Engineer: The starting design is a 64-residue minibinder against a bacterial carrier domain-containing protein.

Target sequence: MTRFEVIEVMKRIIADNLDDMNVDNIDPQKSMKDYGANSLDMIEVVSCSMRELNIKVPRAELAEIQDIDGLADKFMEYIDT

Starting binder: SREERFRRRVRNMFDPDPWLRQFHMQFAAEVLGLDSVEEAEELLRELKRDEEALRRLQERIEAA

Predicted starting complex, target first:
């Protein structure tokens, strides 16, 4: 999968979890918190993304990541392994 | 809705994939101030069939 495809998957999951936001309005340079996600929303989006991408990223590696771009980069490290 | 989020969160706590279950348990342990994932798992196992207690626990996690 390409980085663009990963970001599109994440945007869809975010929009579904945060009350049907428009995917086109999600800026990957922002955090999910900027769109009103609480900590439980963010954990659910991340776990749903990992399930859909069939990857397993340790929580410790995700703790410092604040934006959607950073999450996508981390997910790309685990795709194809 | 609030009920849909509660049911989803309960499903995540008892996810059949043990890796994803541990991922969610790490979050719960951090929020509840528990010493380990094992303590979170033990607590939730004791509450598994007590839906009222699970609802109160989820409310405490959201408030934290």
């Amino acid at each position: 999968m390409t980085r663009f495809e990963v970001i599109e998957v994440m945007k869809r999951i975010i929009a579904d979890n945060l009350d049907d936001m428009n995917v086109d309005n999600i800026d990957p340079q922002k955090s999910m918190k900027d769109y009103g996600a609480n900590s439980l929303d963010m954990i659910e989006v991340v776990s749903c993304s990992m399930r859909e991408l069939n990857i397993k990223v340790p929580r410790a590696e995700l703790a410092e990541i604040q934006d959607i771009d950073g999450l996508a980069d981390k997910f790309m490290e685990y795709i194809d392994t | 809705s609030r009920e849909e989020r509660f049911r989803r969160r309960v499903r995540n706590m008892f996810d059949p994939d043990p890796w994803l279950r541990q991922f969610h348990m790490q979050f719960a342990a951090e929020v509840l101030g528990l010493d380990s994932v094992e303590e979170a798992e033990e607590l939730l196992r004791e509450l598994k069939r007590d839906e009222e207690a699970l609802r109160r626990l989820q409310e405490r996690i959201e408030a934290a």

How does the binder sit?

Analyst: Its second helix lays Trp19, Leu20, Phe23 and Phe27 across a target surface that includes Ile43, Met50 and Leu62. Around them, the binder's Arg8 and Arg9 pair with acidic target residues, and its Asp15, Asp17 and Glu30 with basic ones. All structures and binding changes here are computed, not measured.

Engineer: Is binding lost with Gln26 to Met?

Analyst: Yes, predicted binding declines. Gln26, on the binder's second helix, only grazes the target's Arg59. The methionine design has no reliable pose, so contacts can't explain the drop.

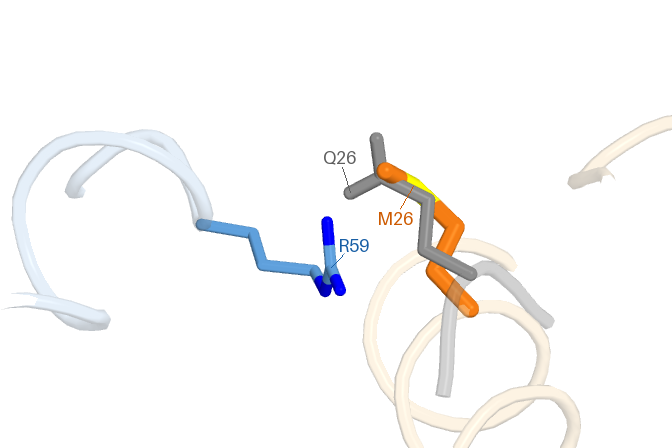
Gln26 to Met near target Arg59, with the old side chain gray, the new one orange and target residues blue. Dashes in these pictures mark polar contacts in a single prediction; the text counts only contacts that most of the models share.

Engineer: Would Arg5 to Trp bind better or worse than the baseline?

Analyst: Worse, by prediction. Arg5, on the first helix, brushes the target's Asp41. With tryptophan the binder's placement is uncertain, as is the cause. The start remains the baseline.

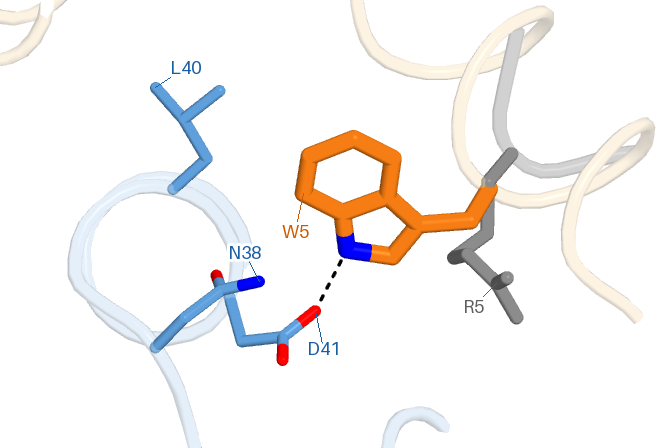
Arg5 to Trp near target Asn38, Leu40 and Asp41.

Engineer: What's the binding outcome of His24 to Lys?

Analyst: A large predicted improvement, making this the baseline. His24, on the second helix, hydrogen-bonds to the target's Ser47. Lysine lies against both Ser47 and Ile43, so its long carbon chain may fit better, despite the target's positive Arg51 nearby. Elsewhere, binder Phe6 meets target Leu40 and binder Arg9 hydrogen-bonds to target Asn17, while salt bridges from the binder's Arg8, Arg9 and Asp17 to target Glu44 or Lys56 go. The gain may reflect that wider shift.

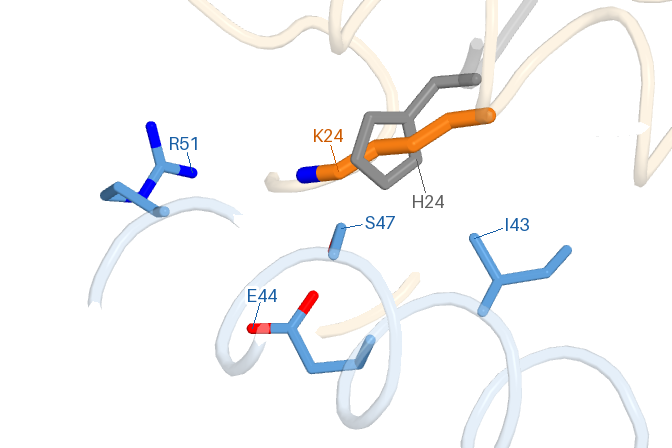
His24 to Lys near target Ile43, Glu44, Ser47 and Arg51.

Engineer: Give a verdict on Asp15 to Gln: tighter, looser or the same?

Analyst: Looser in the model. Asp15, in a loop, forms a salt bridge with the target's Arg51, which neutral glutamine hardly reaches. Binder Arg5 and Met13 also lose contacts. The negative charge probably matters, and aspartate stays.

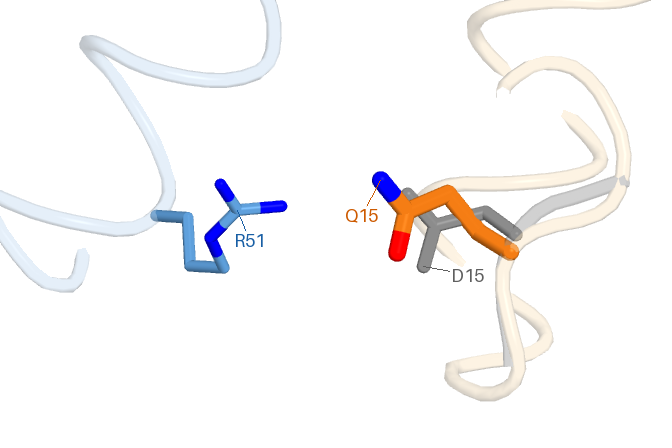
Asp15 to Gln near target Arg51.

Engineer: Does Phe27 to Trp cost binding?

Analyst: No, it gains predicted binding and joins the baseline. Phe27, on the second helix, rests against the target's Met42, Ile43 and Arg59. Tryptophan keeps those and adds Val46, suggesting that the larger ring fills this mostly nonpolar patch more fully.

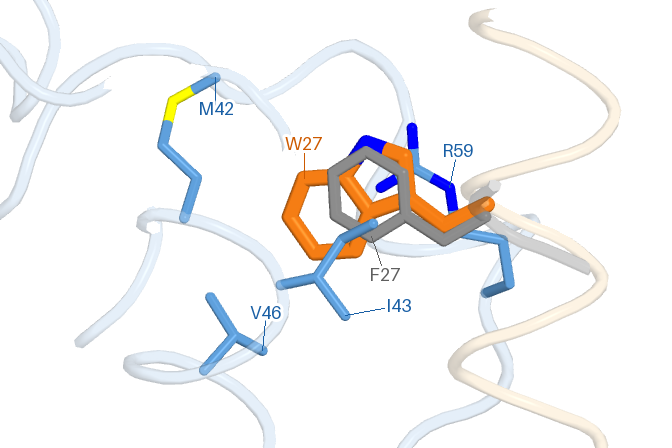
Phe27 to Trp near target Met42, Ile43, Val46 and Arg59.

Engineer: Would Arg9 to Asn do better or worse?

Analyst: Neither; it's predicted about the same, so arginine stays. On the first helix, Arg9 hydrogen-bonds to the target's Asn17, touches Leu40 and Glu44, and forms a salt bridge with Asp41. Asparagine keeps Leu40 and hydrogen-bonds to Asp41. New contacts from the binder's Arg5 and Arg8 may compensate for the rest.

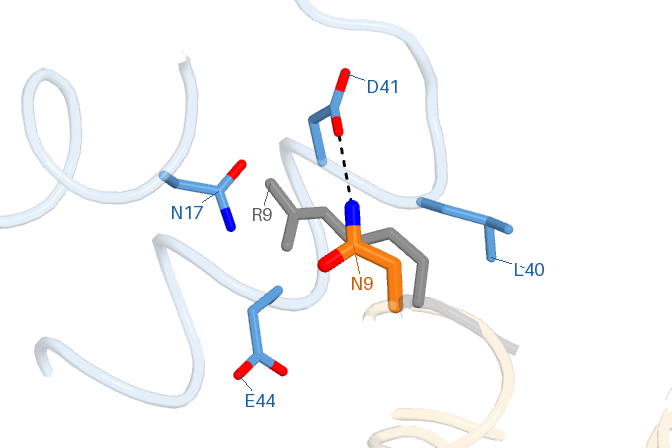
Arg9 to Asn near target Asn17, Leu40, Asp41 and Glu44.

Engineer: What comes of Phe23 to Asp?

Analyst: A large reduction in predicted binding. Phe23, on the second helix, nestles among the target's Val46, Met50, Pro58, Arg59 and Leu62. Aspartate offers only a hydrogen bond to the Arg59 backbone, probably poor payment for losing the ring and putting a charge in greasy surroundings.

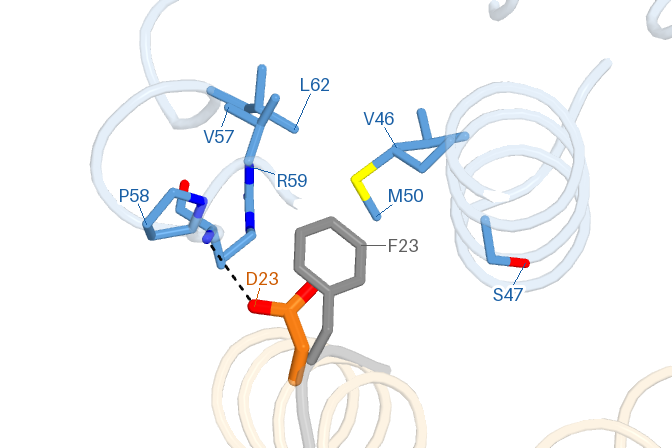
Phe23 to Asp near target Val46, Met50, Pro58, Arg59 and Leu62.

Engineer: Arg9 to Pro: tighter, looser or the same?

Analyst: Looser, as computed. Of arginine's target contacts, proline keeps only Leu40, which the binder's Phe6 no longer touches. Unlike asparagine, proline can't donate a hydrogen bond to target Asp41, and it may also distort the helix.

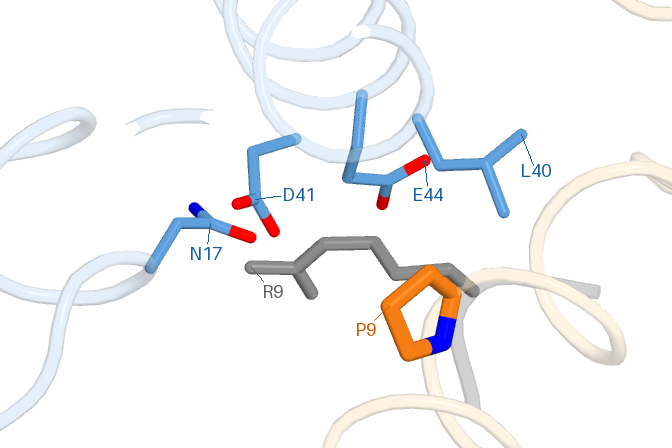
Arg9 to Pro near target Asn17, Leu40, Asp41 and Glu44.

Engineer: Is binding lost with Gln26 to Glu?

Analyst: No, predicted binding is preserved, and the baseline stands. Both side chains lean on the target's Arg59, and the added negative charge yields no salt bridge.

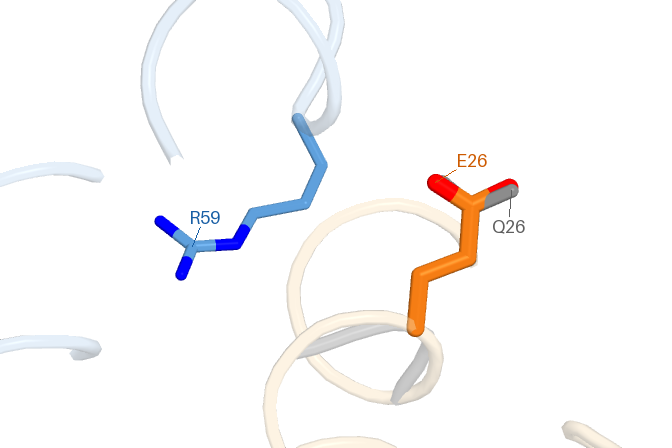
Gln26 to Glu near target Arg59.

Engineer: Would Lys48 to Leu bind better or worse?

Analyst: Better in the model, so it's carried forward. Neither residue, on the third helix, keeps in contact with the target. Binder Ile61 gains packing against target Asn38 and Leu40, while binder Arg9 loses a hydrogen bond to target Asn17 and binder Met13 leaves Leu40. The effect seems indirect, perhaps through how the binder's helices settle together.

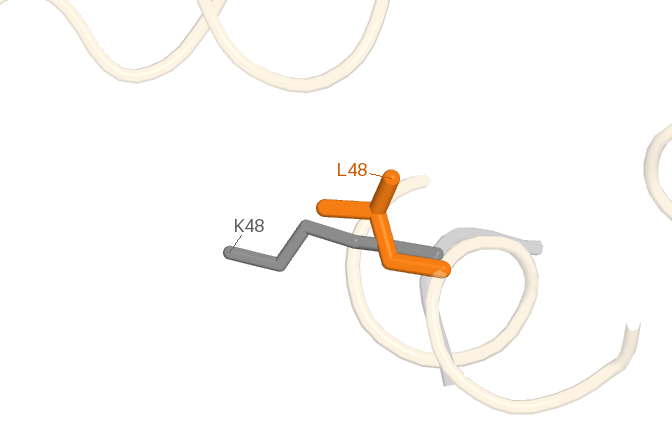
Lys48 to Leu, with no target residue close enough to draw.

Engineer: What's the outcome of Ile61 to Leu?

Analyst: No meaningful predicted shift, so isoleucine stays. On the fourth helix, leucine keeps the target's Leu40 but drops Asn38, while binder Arg9 gains packing against target Asn17. Either nonpolar shape seems adequate.

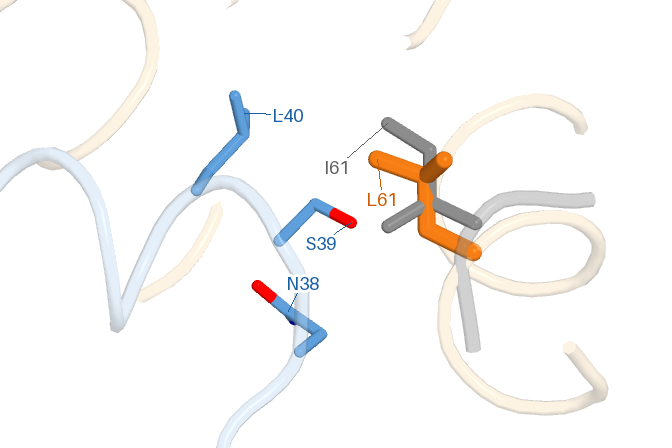
Ile61 to Leu near target Asn38, Ser39 and Leu40.

Engineer: Your verdict on Glu62 to Lys?

Analyst: Looser, by prediction. Glu62, also on the fourth helix, skims the target's Asn38, and lysine finds no lasting partner. Binder Met13 regains target Leu40, so the contacts don't explain the decline.

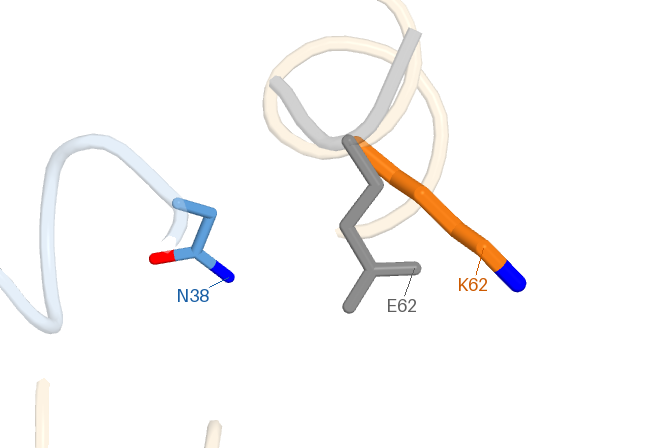
Glu62 to Lys near target Asn38.

Engineer: Is binding lost with Asn12 to Arg?

Analyst: No, it's expected to hold, and the baseline is unchanged. Asn12, on the first helix, hydrogen-bonds to the target's Glu44. Arginine makes a salt bridge there, but sits near the target's positive Arg51, and binder Ile61 loses target Leu40. These effects may cancel.

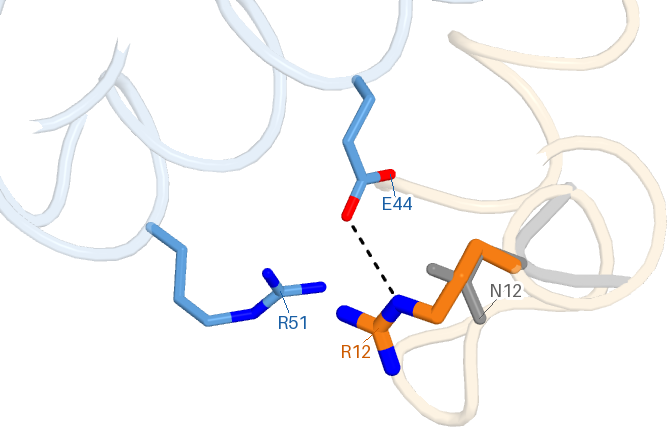
Asn12 to Arg near target Glu44 and Arg51.

Engineer: Would Gln26 to Ile be better or worse?

Analyst: Neither; modelled binding is about the same, and glutamine stays. Isoleucine lies against the target's Arg59 as glutamine does, so that contact apparently needs no polar group.

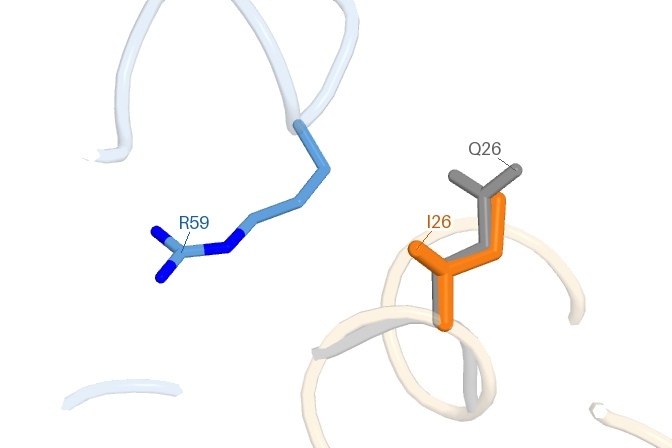
Gln26 to Ile near target Arg59.

Engineer: What does Arg9 to Asn do now that the baseline carries Leu48?

Analyst: Again no meaningful predicted shift, and it isn't kept. Asparagine trades arginine's wider reach for a hydrogen bond to target Asp41, while still touching Leu40. The binder's Arg5 and Arg8 again pick up contacts, though its Ile61 slips off target Leu40.

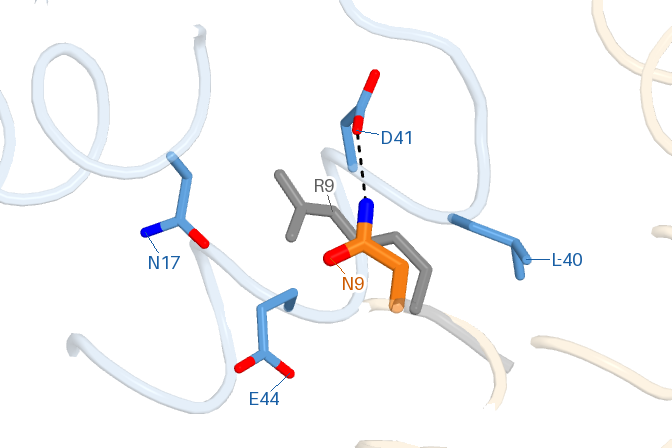
Arg9 to Asn near target Asn17, Leu40, Asp41 and Glu44.

Engineer: Trp27 to Met: tighter, looser or the same?

Analyst: Looser in the prediction, so tryptophan stays. Methionine keeps the target's Ile43 and Arg59 but gives up Met42 and Val46, and the binder's Trp19 and Phe23 lose target Pro58. A slim, flexible chain probably can't cover what the broad ring does.

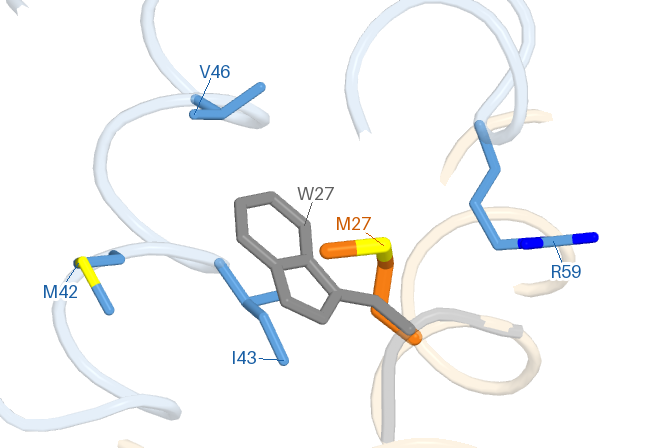
Trp27 to Met near target Met42, Ile43, Val46 and Arg59.

Engineer: Is binding lost with Asn12 to Asp?

Analyst: No, predicted binding is about the same, and asparagine stays. Aspartate still touches the target's Glu44, but loses the hydrogen bond and brings like charges together. Added contacts between binder Arg9 and target Asn17 may offset that. With arginine also tolerated, charge at binder position 12 seems to matter little overall.

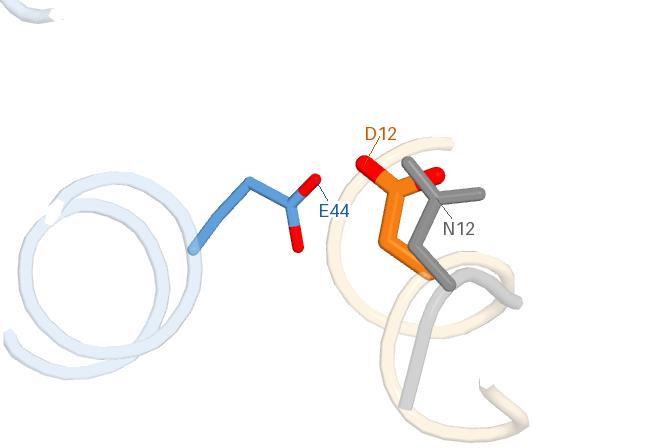
Asn12 to Asp near target Glu44.

Engineer: Which design is best overall?

Analyst: The one with the replacements His24 to Lys, Phe27 to Trp and Lys48 to Leu. It's predicted to bind far better than the start, with a confidently modelled interface.

Final binder: SREERFRRRVRNMFDPDPWLRQFKMQWAAEVLGLDSVEEAEELLRELLRDEEALRRLQERIEAA

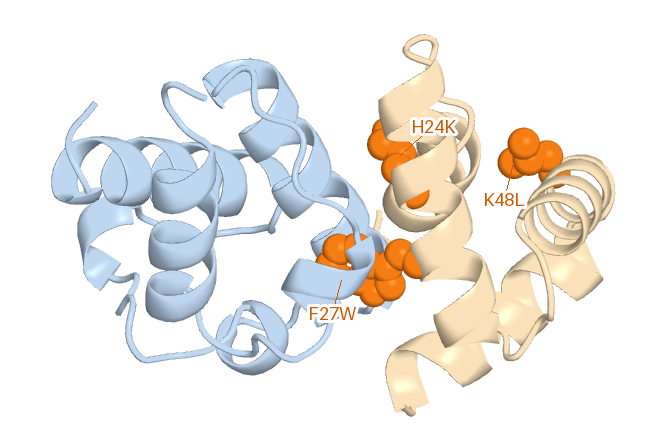
The final complex, with the target pale blue, the binder pale orange and side chains that differ from the start as orange spheres.

Engineer: What does this target want from a binder?

Analyst: The predictions favor an aromatic face on the binder's second helix: Trp19 and Phe23 around the target's Met50 and Pro58, and Trp27 over its Met42, Ile43 and Val46. They favor lysine at binder position 24, lying along target Ile43 and Ser47 and pairing with Glu44, and leucine at binder position 48, away from the interface. At the rim, the binder's acidic Asp15 and Glu30 meet target Arg51 and Arg59, and its position 9 suits a hydrogen-bond donor for target Asp41.

Binder positions 12, 26 and 61 tolerate some variety. The predictions argue against aspartate at 23, glutamine at 15, proline at 9, methionine at 26 or 27, tryptophan at 5 and lysine at 62.